Editing a nanobody against an XRE-family regulator from Termititenax

The target was a helix-turn-helix transcriptional regulator of the XRE family, from Termititenax.

Target sequence: MGLKQIFIANLRKIRRAAGLSQMQLAFHCNTAPSYIGEIEIGRRFPSIEMIEKIAAALQVQPQLLFADQPRAPRRTTPRDFSFLPETLKKDLLKRVTAATQKVLQKY

Starting nanobody (VHH), 117 residues: QLQLVESGGGLVQAGGSMRLSCAASGSIIDDSMGWHRQAPGKQRELVAAIFKEDPYYDDSVKGRFTISRDNTKNTVYLQMNSLKVEDTAVYYCARRSDVRGRVKIYWGQGTQVTVSS

Backbone model:
Amino acid sequence: MGLKQIFIANLRKIRRAAGLSQMQLAFHCNTAPSYIGEIEIGRRFPSIEMIEKIAAALQVQPQLLFADQPRAPRRTTPRDFSFLPETLKKDLLKRVTAATQKVLQKY
Amino acid sequence: QLQLVESGGGLVQAGGSMRLSCAASGSIIDDSMGWHRQAPGKQRELVAAIFKEDPYYDDSVKGRFTISRDNTKNTVYLQMNSLKVEDTAVYYCARRSDVRGRVKIYWGQGTQVTVSS
Repeated sequence: MGLKQIFIANLRKIRRAAGLSQMQLAFHCNTAPSYIGEIEIGRRFPSIEMIEKIAAALQVQPQLLFADQPRAPRRTTPRDFSFLPETLKKDLLKRVTAATQKVLQKY
Repeated sequence: QLQLVESGGGLVQAGGSMRLSCAASGSIIDDSMGWHRQAPGKQRELVAAIFKEDPYYDDSVKGRFTISRDNTKNTVYLQMNSLKVEDTAVYYCARRSDVRGRVKIYWGQGTQVTVSS
């Protein structure tokens, strides 16, 4: 699952758990009413700054929006996951670290 | 210190109309402005919001309420038509503003709207 699709899935899940409509979340993020819906259907992807606003409005850390915790291998061995390219692992960590550092620097 | 001052609430008969105003002490041009309401024993709910020229309405008020803004007066309005008894609530002006990359939340004091049958 790509990083964009991980974000969209987590956004939808966390937003629904918070009891917010797409338009209510947009209001809390100081953006257009249609904006969250456009993200969730894949027409837009938010900037780093907007990701931080979304996380704050949902009262979660920004890295939670990128958490992809694959379930334990159901029909595959752990070895299949050990082949993930190191560059992909490094890129994911870099993206999460950057979002976290930006939030912390604003406090 | 940023302030939001609501006006225009009061008592109105069912089927009537009322206009609420919310004046901000500073520029609102880049801000989402909204109206929430809270009936006795209920949670506060977002009723209408506007960002630039894009409005949002809760389904319970769509077609009856209109939100608008005047950026030169730093004021947002809620025109409420075809009022029902269930619209009775305290109405709160809300503002969302970007401050140093964070969204800051402002509330007015609230204005009572009572719709009598």

The site comprised the target's helical residues Met23, Gln24, Phe27, His28 and Cys29, the loop from Asn30 to Pro33, and Lys53 on another helix. Numbering is sequential along each chain, with no antibody scheme applied. All structures and effects on binding here were computed, so they are plausible guesses rather than measurements.

In the starting model, target Phe27 was surrounded by the binder's Ser32 (CDR1), His36 and Leu46 (framework), Ala49 (CDR2), and Ala94 and Arg96 (CDR3). The binder's CDR2 residues Phe51, Asp54 and Tyr56 lay along the target loop, while Asp98 and Val103 in CDR3 reached target Asn30 and Lys53. Each trial edited the best nanobody so far, called the baseline, and was compared with it.

Trial 1. For S32A+F51R, the predicted verdict was a large loss. Binder Ser32 had hydrogen-bonded to target Asn30, and binder Phe51 had covered target Asn30, Thr31 and Ala32. The variant could not be placed reliably, so its contacts were unknown. Either the missing hydroxyl or the exchange of a ring for a flexible cation could have been responsible.

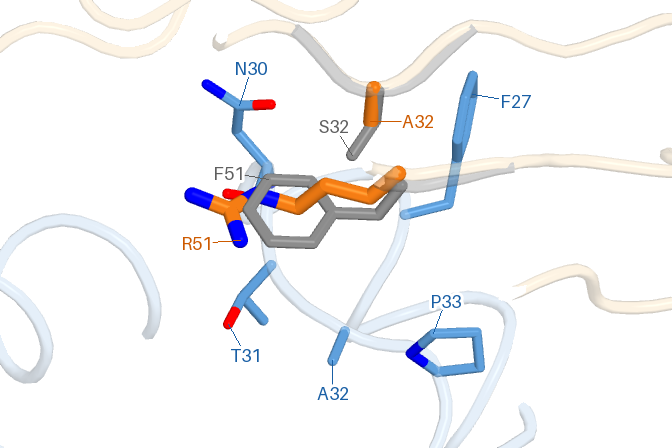
S32A+F51R laid onto the baseline pose, with old side chains in gray, new ones in orange, and target Phe27 and Asn30 to Pro33 in blue. Here and below, any dashes link polar atoms that lie close in one sampled model; the description keeps to bonds found in a majority of the models.

Trial 2. When F51W+P55Y was made, predicted binding went down sharply. Binder Pro55, in CDR2, had only grazed target Pro33, and no dependable pose emerged for the variant. Tryptophan may have been too large for the place Phe51 occupied, or losing proline may have loosened CDR2.

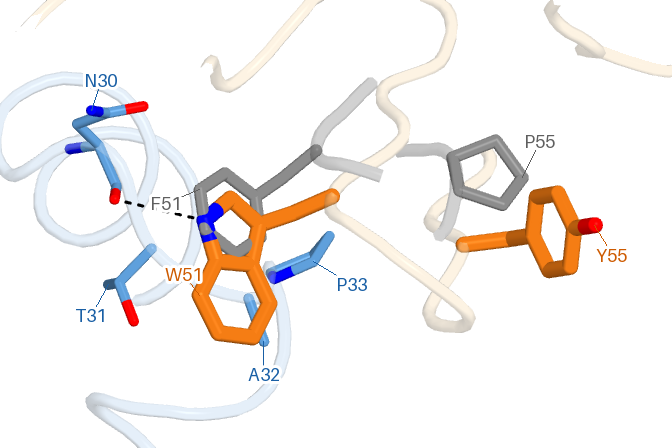
F51W+P55Y beside target Asn30, Thr31, Ala32 and Pro33.

Trial 3. With D98L introduced, the computed verdict was severe impairment. Binder Asp98 had formed a hydrogen bond with target Asn30 and a salt bridge with target Lys53. Leucine has a similar shape but its side chain can make neither interaction, which probably explained why this edit alone left the complex without a convincing pose.

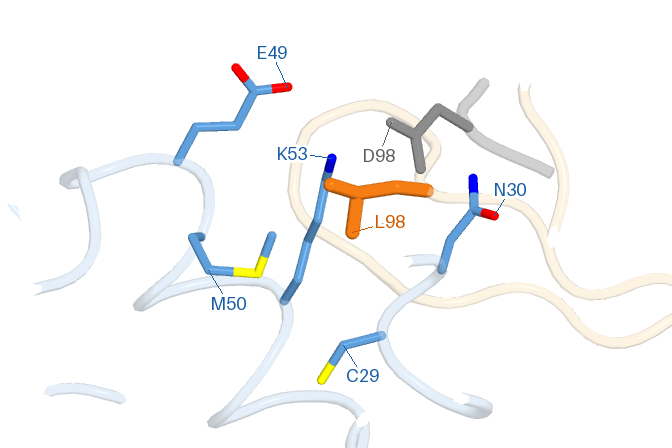
D98L laid onto the baseline pose, near target Cys29, Asn30, Glu49, Met50 and Lys53.

Trial 4. F51N+D98E seemed to hurt predicted binding badly. The model settled on no trustworthy arrangement. Glutamate kept the charge that had paired with target Lys53 but added a methylene, while asparagine removed the ring that had covered the target loop. Keeping the charge was not enough in this combination, although glutamate was never tested alone.

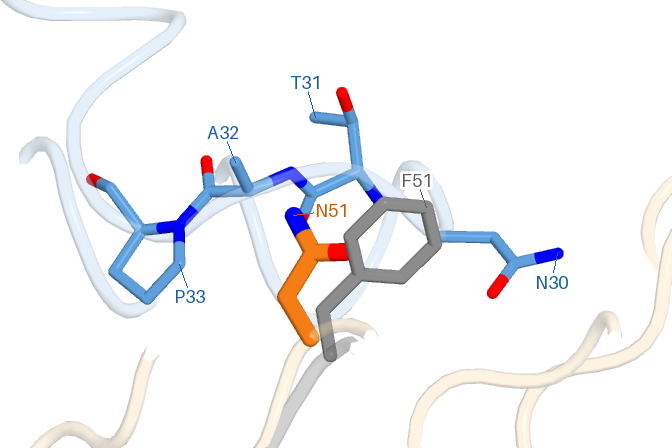
F51N laid onto the baseline pose, against target Asn30 to Pro33.

Trial 5. Carrying G34V+R100Y, the modelled complex appeared far less stable than the baseline. Binder Gly34 in CDR1 had just brushed target Phe27, and binder Arg100 in CDR3 had made no lasting contact. A branched valine might have crowded Phe27, but without a reliable pose neither edit could be singled out.

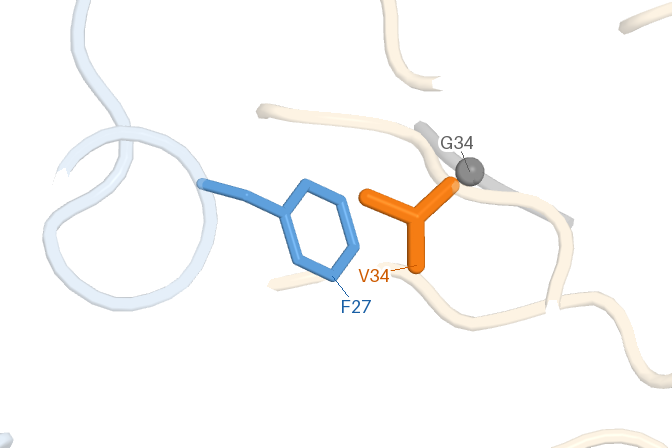
G34V laid onto the baseline pose, beside target Phe27.

Trial 6. Given P55M+D98Q, the model expected greatly diminished binding. The variant's placement was uncertain. Glutamine can hydrogen-bond but cannot replace the salt bridge to target Lys53, so the result was consistent with trial 3. Removing the binder's CDR2 proline may also have contributed.

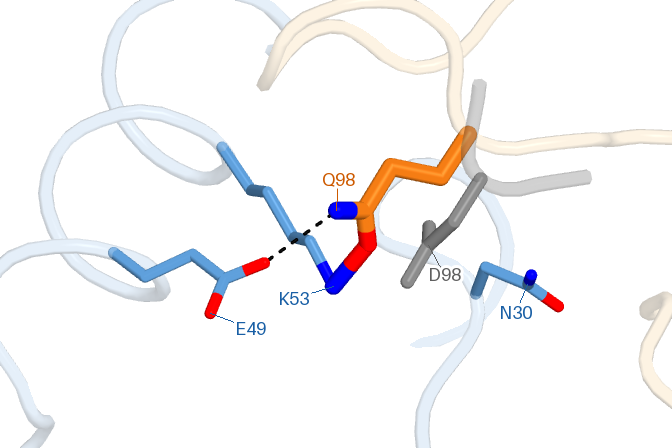
D98Q with target Asn30, Glu49 and Lys53.

Trial 7. For R96A+S97A, the predicted verdict was a gain, and both edits entered the baseline. Binder Arg96 had lain against target Phe27, His28 and Asn30 and hydrogen-bonded to His28. Ala96 kept only the packing with Phe27 and Asn30, while position 97 skimmed Asn30 before and after. Binder Val103 now reached target His28, and binder Ile105 met both Phe27 and His28. Binder Ser32 lost a hydrogen bond to Asn30 but kept its backbone one, and binder Leu46 left Phe27. Trimming the long arginine plausibly let the nonpolar part of CDR3 close onto the helix, though the two edits were not separated.

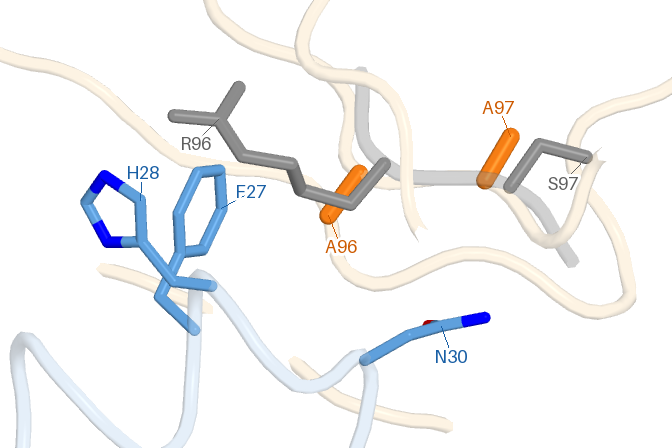
R96A+S97A with target Phe27, His28 and Asn30.

Trial 8. When V103A was made in this new baseline, predicted binding fell steeply. Binder Val103 had nestled among target His28, Cys29, Asn30 and Lys53, and the alanine variant had no well-defined pose. Only two methyl groups were removed, which suggested that filling this spot mattered a great deal.

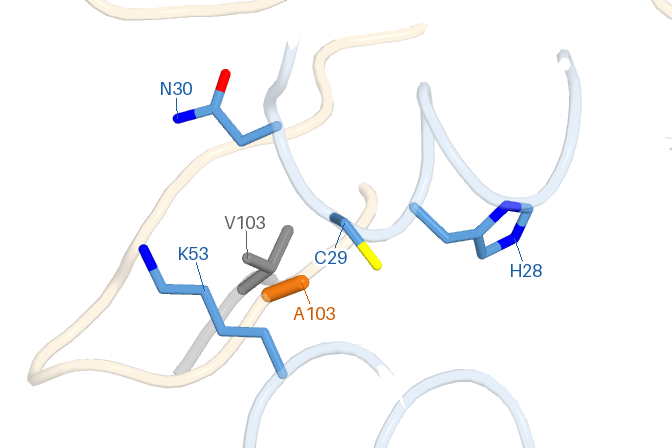
V103A laid onto the baseline pose, among target His28, Cys29, Asn30 and Lys53.

Trial 9. With G34P+R95E introduced, the forecast for binding was major impairment. Both binder residues had been at the fringe of target Phe27, and the variant gave no credible pose, so contacts did not explain the result. Proline's backbone restriction or the charge reversal in CDR3 might have disturbed the nanobody's own structure.

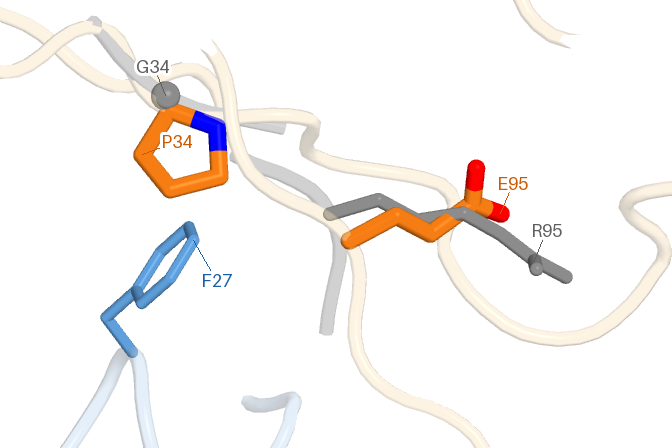
G34P+R95E laid onto the baseline pose, near target Phe27.

Trial 10. F51L seemed to hurt binding in the prediction. Binder Leu51 still rested on target Thr31 and Ala32 but lost phenylalanine's contact with Asn30. Hydrophobicity alone was apparently insufficient, perhaps because a flat ring spans more of this loop than a branched aliphatic chain does.

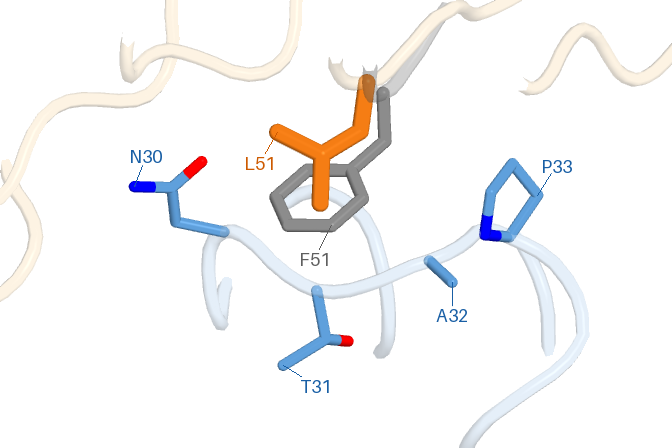
F51L against target Asn30, Thr31, Ala32 and Pro33.

Trial 11. Carrying S32Q+F51K, the computed complex appeared less stable than the baseline. Binder Gln32 stayed against target Phe27 and hydrogen-bonded to the backbone of target Thr31, but the backbone bond from position 32 to target Asn30 was gone. Binder Lys51 gained a hydrogen bond to Asn30 while giving up the ring's packing, and binder Asp30 lost its backbone bond to Asn30. The new polar contacts apparently did not repay these losses.

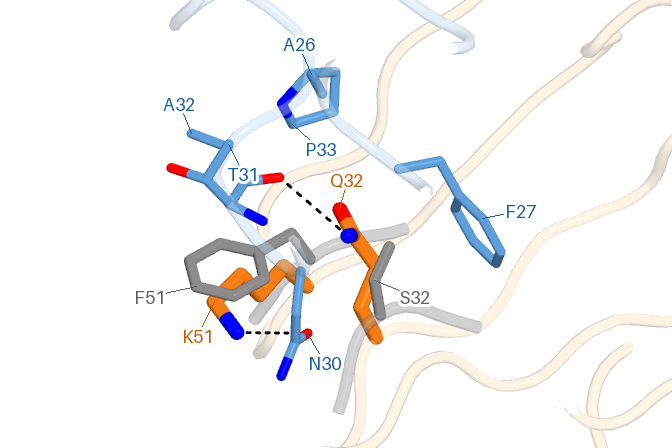
S32Q+F51K with target Ala26, Phe27 and Asn30 to Pro33.

Trial 12. Given V103Q, the model expected much weaker binding. Binder Gln103 lay against target Lys53 and hydrogen-bonded to its backbone, but abandoned valine's contacts with target His28, Cys29 and Asn30. Binder Asp98 also lost its hydrogen bond to Asn30. Together with trial 8, this suggested a need for compact nonpolar bulk, with alanine too small and glutamine too long or too polar.

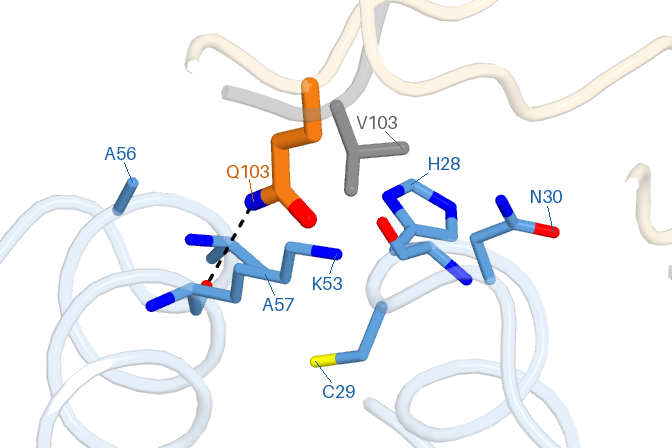
V103Q with target His28, Cys29, Asn30, Lys53, Ala56 and Ala57.

Trial 13. For S32Y+A94L, the predicted verdict was a heavy loss. Binder Ser32 and Ala94 had both sat against target Phe27, and the variant could not be positioned with confidence. Enlarging two small residues around that ring may have taken away the room it needed.

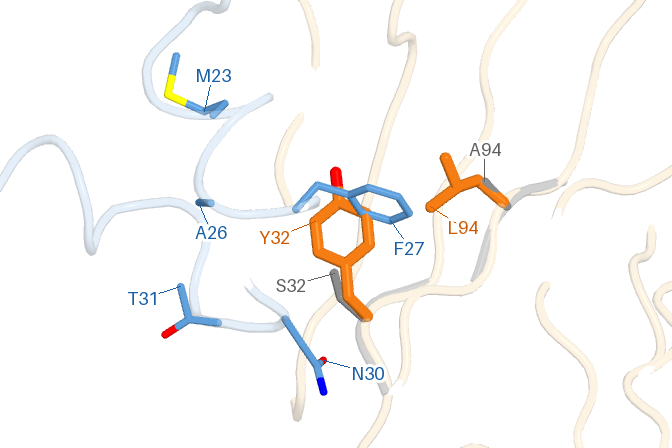
S32Y+A94L laid onto the baseline pose, near target Met23, Ala26, Phe27, Asn30 and Thr31.

Trial 14. When D54N+D98G was made, expected binding dropped a long way. Binder position 54 remained peripheral, grazing target Ala32 and Pro33 as aspartate and only Pro33 as asparagine. Binder Gly98 hardly reached target Asn30, and both the hydrogen bond and the salt bridge to target Lys53 disappeared. Trial 3 made position 98 the likelier cause, without clearing D54N.

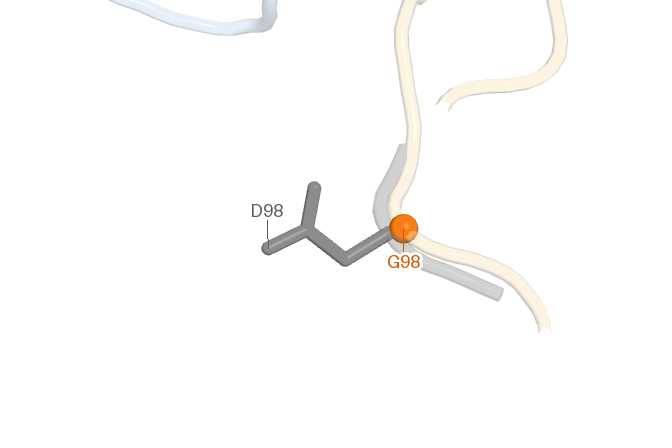
D98G, with the old binder laid onto the new pose and no target residue near enough to draw.

Trial 15. With S32V+D98H introduced, the computed verdict was strong impairment. There was no secure pose from which to read new contacts. Histidine removed the negative charge facing target Lys53, and valine put a branched group where binder Ser32 had fitted beside target Phe27 and Asn30. Either could have been costly.

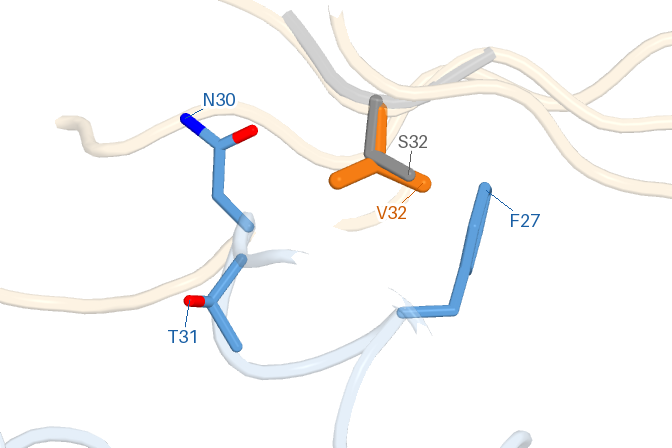
S32V laid onto the baseline pose, beside target Phe27, Asn30 and Thr31.

Trial 16. Y56D seemed to help predicted binding, and the edit was kept. Binder Asp56 lay against target Met23 and Pro33, as the tyrosine had. Binder Ala49 gained contact with Met23, while binder Asp30 lost its backbone hydrogen bond to target Asn30. The shorter side chain may have let CDR2 settle closer to Met23, but no salt bridge appeared, and the contacts gave no clear role to the new charge.

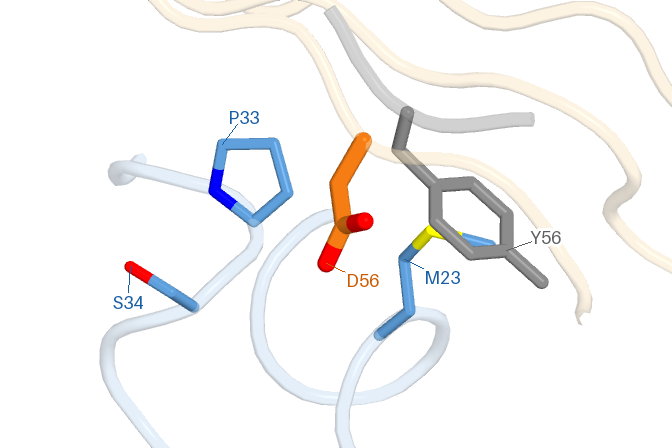
Y56D with target Met23, Pro33 and Ser34.

The best design overall carried Y56D+R96A+S97A. It ranked far above the starting nanobody, and its interface was predicted with confidence.

Final sequence: QLQLVESGGGLVQAGGSMRLSCAASGSIIDDSMGWHRQAPGKQRELVAAIFKEDPDYDDSVKGRFTISRDNTKNTVYLQMNSLKVEDTAVYYCARAADVRGRVKIYWGQGTQVTVSS

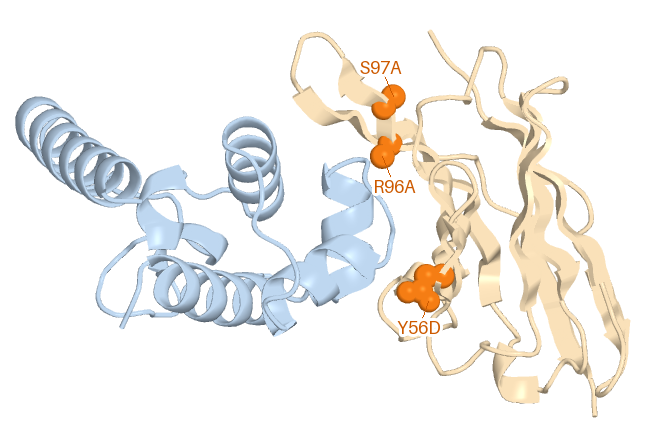
The whole final complex, with the target in pale blue, the binder in pale orange and the side chains that differ from the start as orange spheres.

The predictions favored a binder that left room for target Phe27 and lined that space with Ser32, His36, Ala94, Ala96 and Ile105. Alanines at binder positions 96 and 97 were preferred as a pair. The clearest single-edit evidence supported a compact, nonpolar Val103 against target His28, Cys29, Asn30 and Lys53, an acidic Asp98 engaging target Asn30 and Lys53, and an aromatic Phe51 across the target loop. At binder position 56, beside target Met23 and Pro33, the smaller aspartate was preferred to tyrosine.

The predictions argued against removing the binder's carboxylate at 98, making 103 smaller or longer and polar, and trading away the phenyl ring at 51. Larger residues at 32, 34 and 94 and replacements for Pro55 also looked risky, although those edits were seen only in combination with others. Across this site, close packing seemed to count for more than a new hydrogen bond bought at its expense.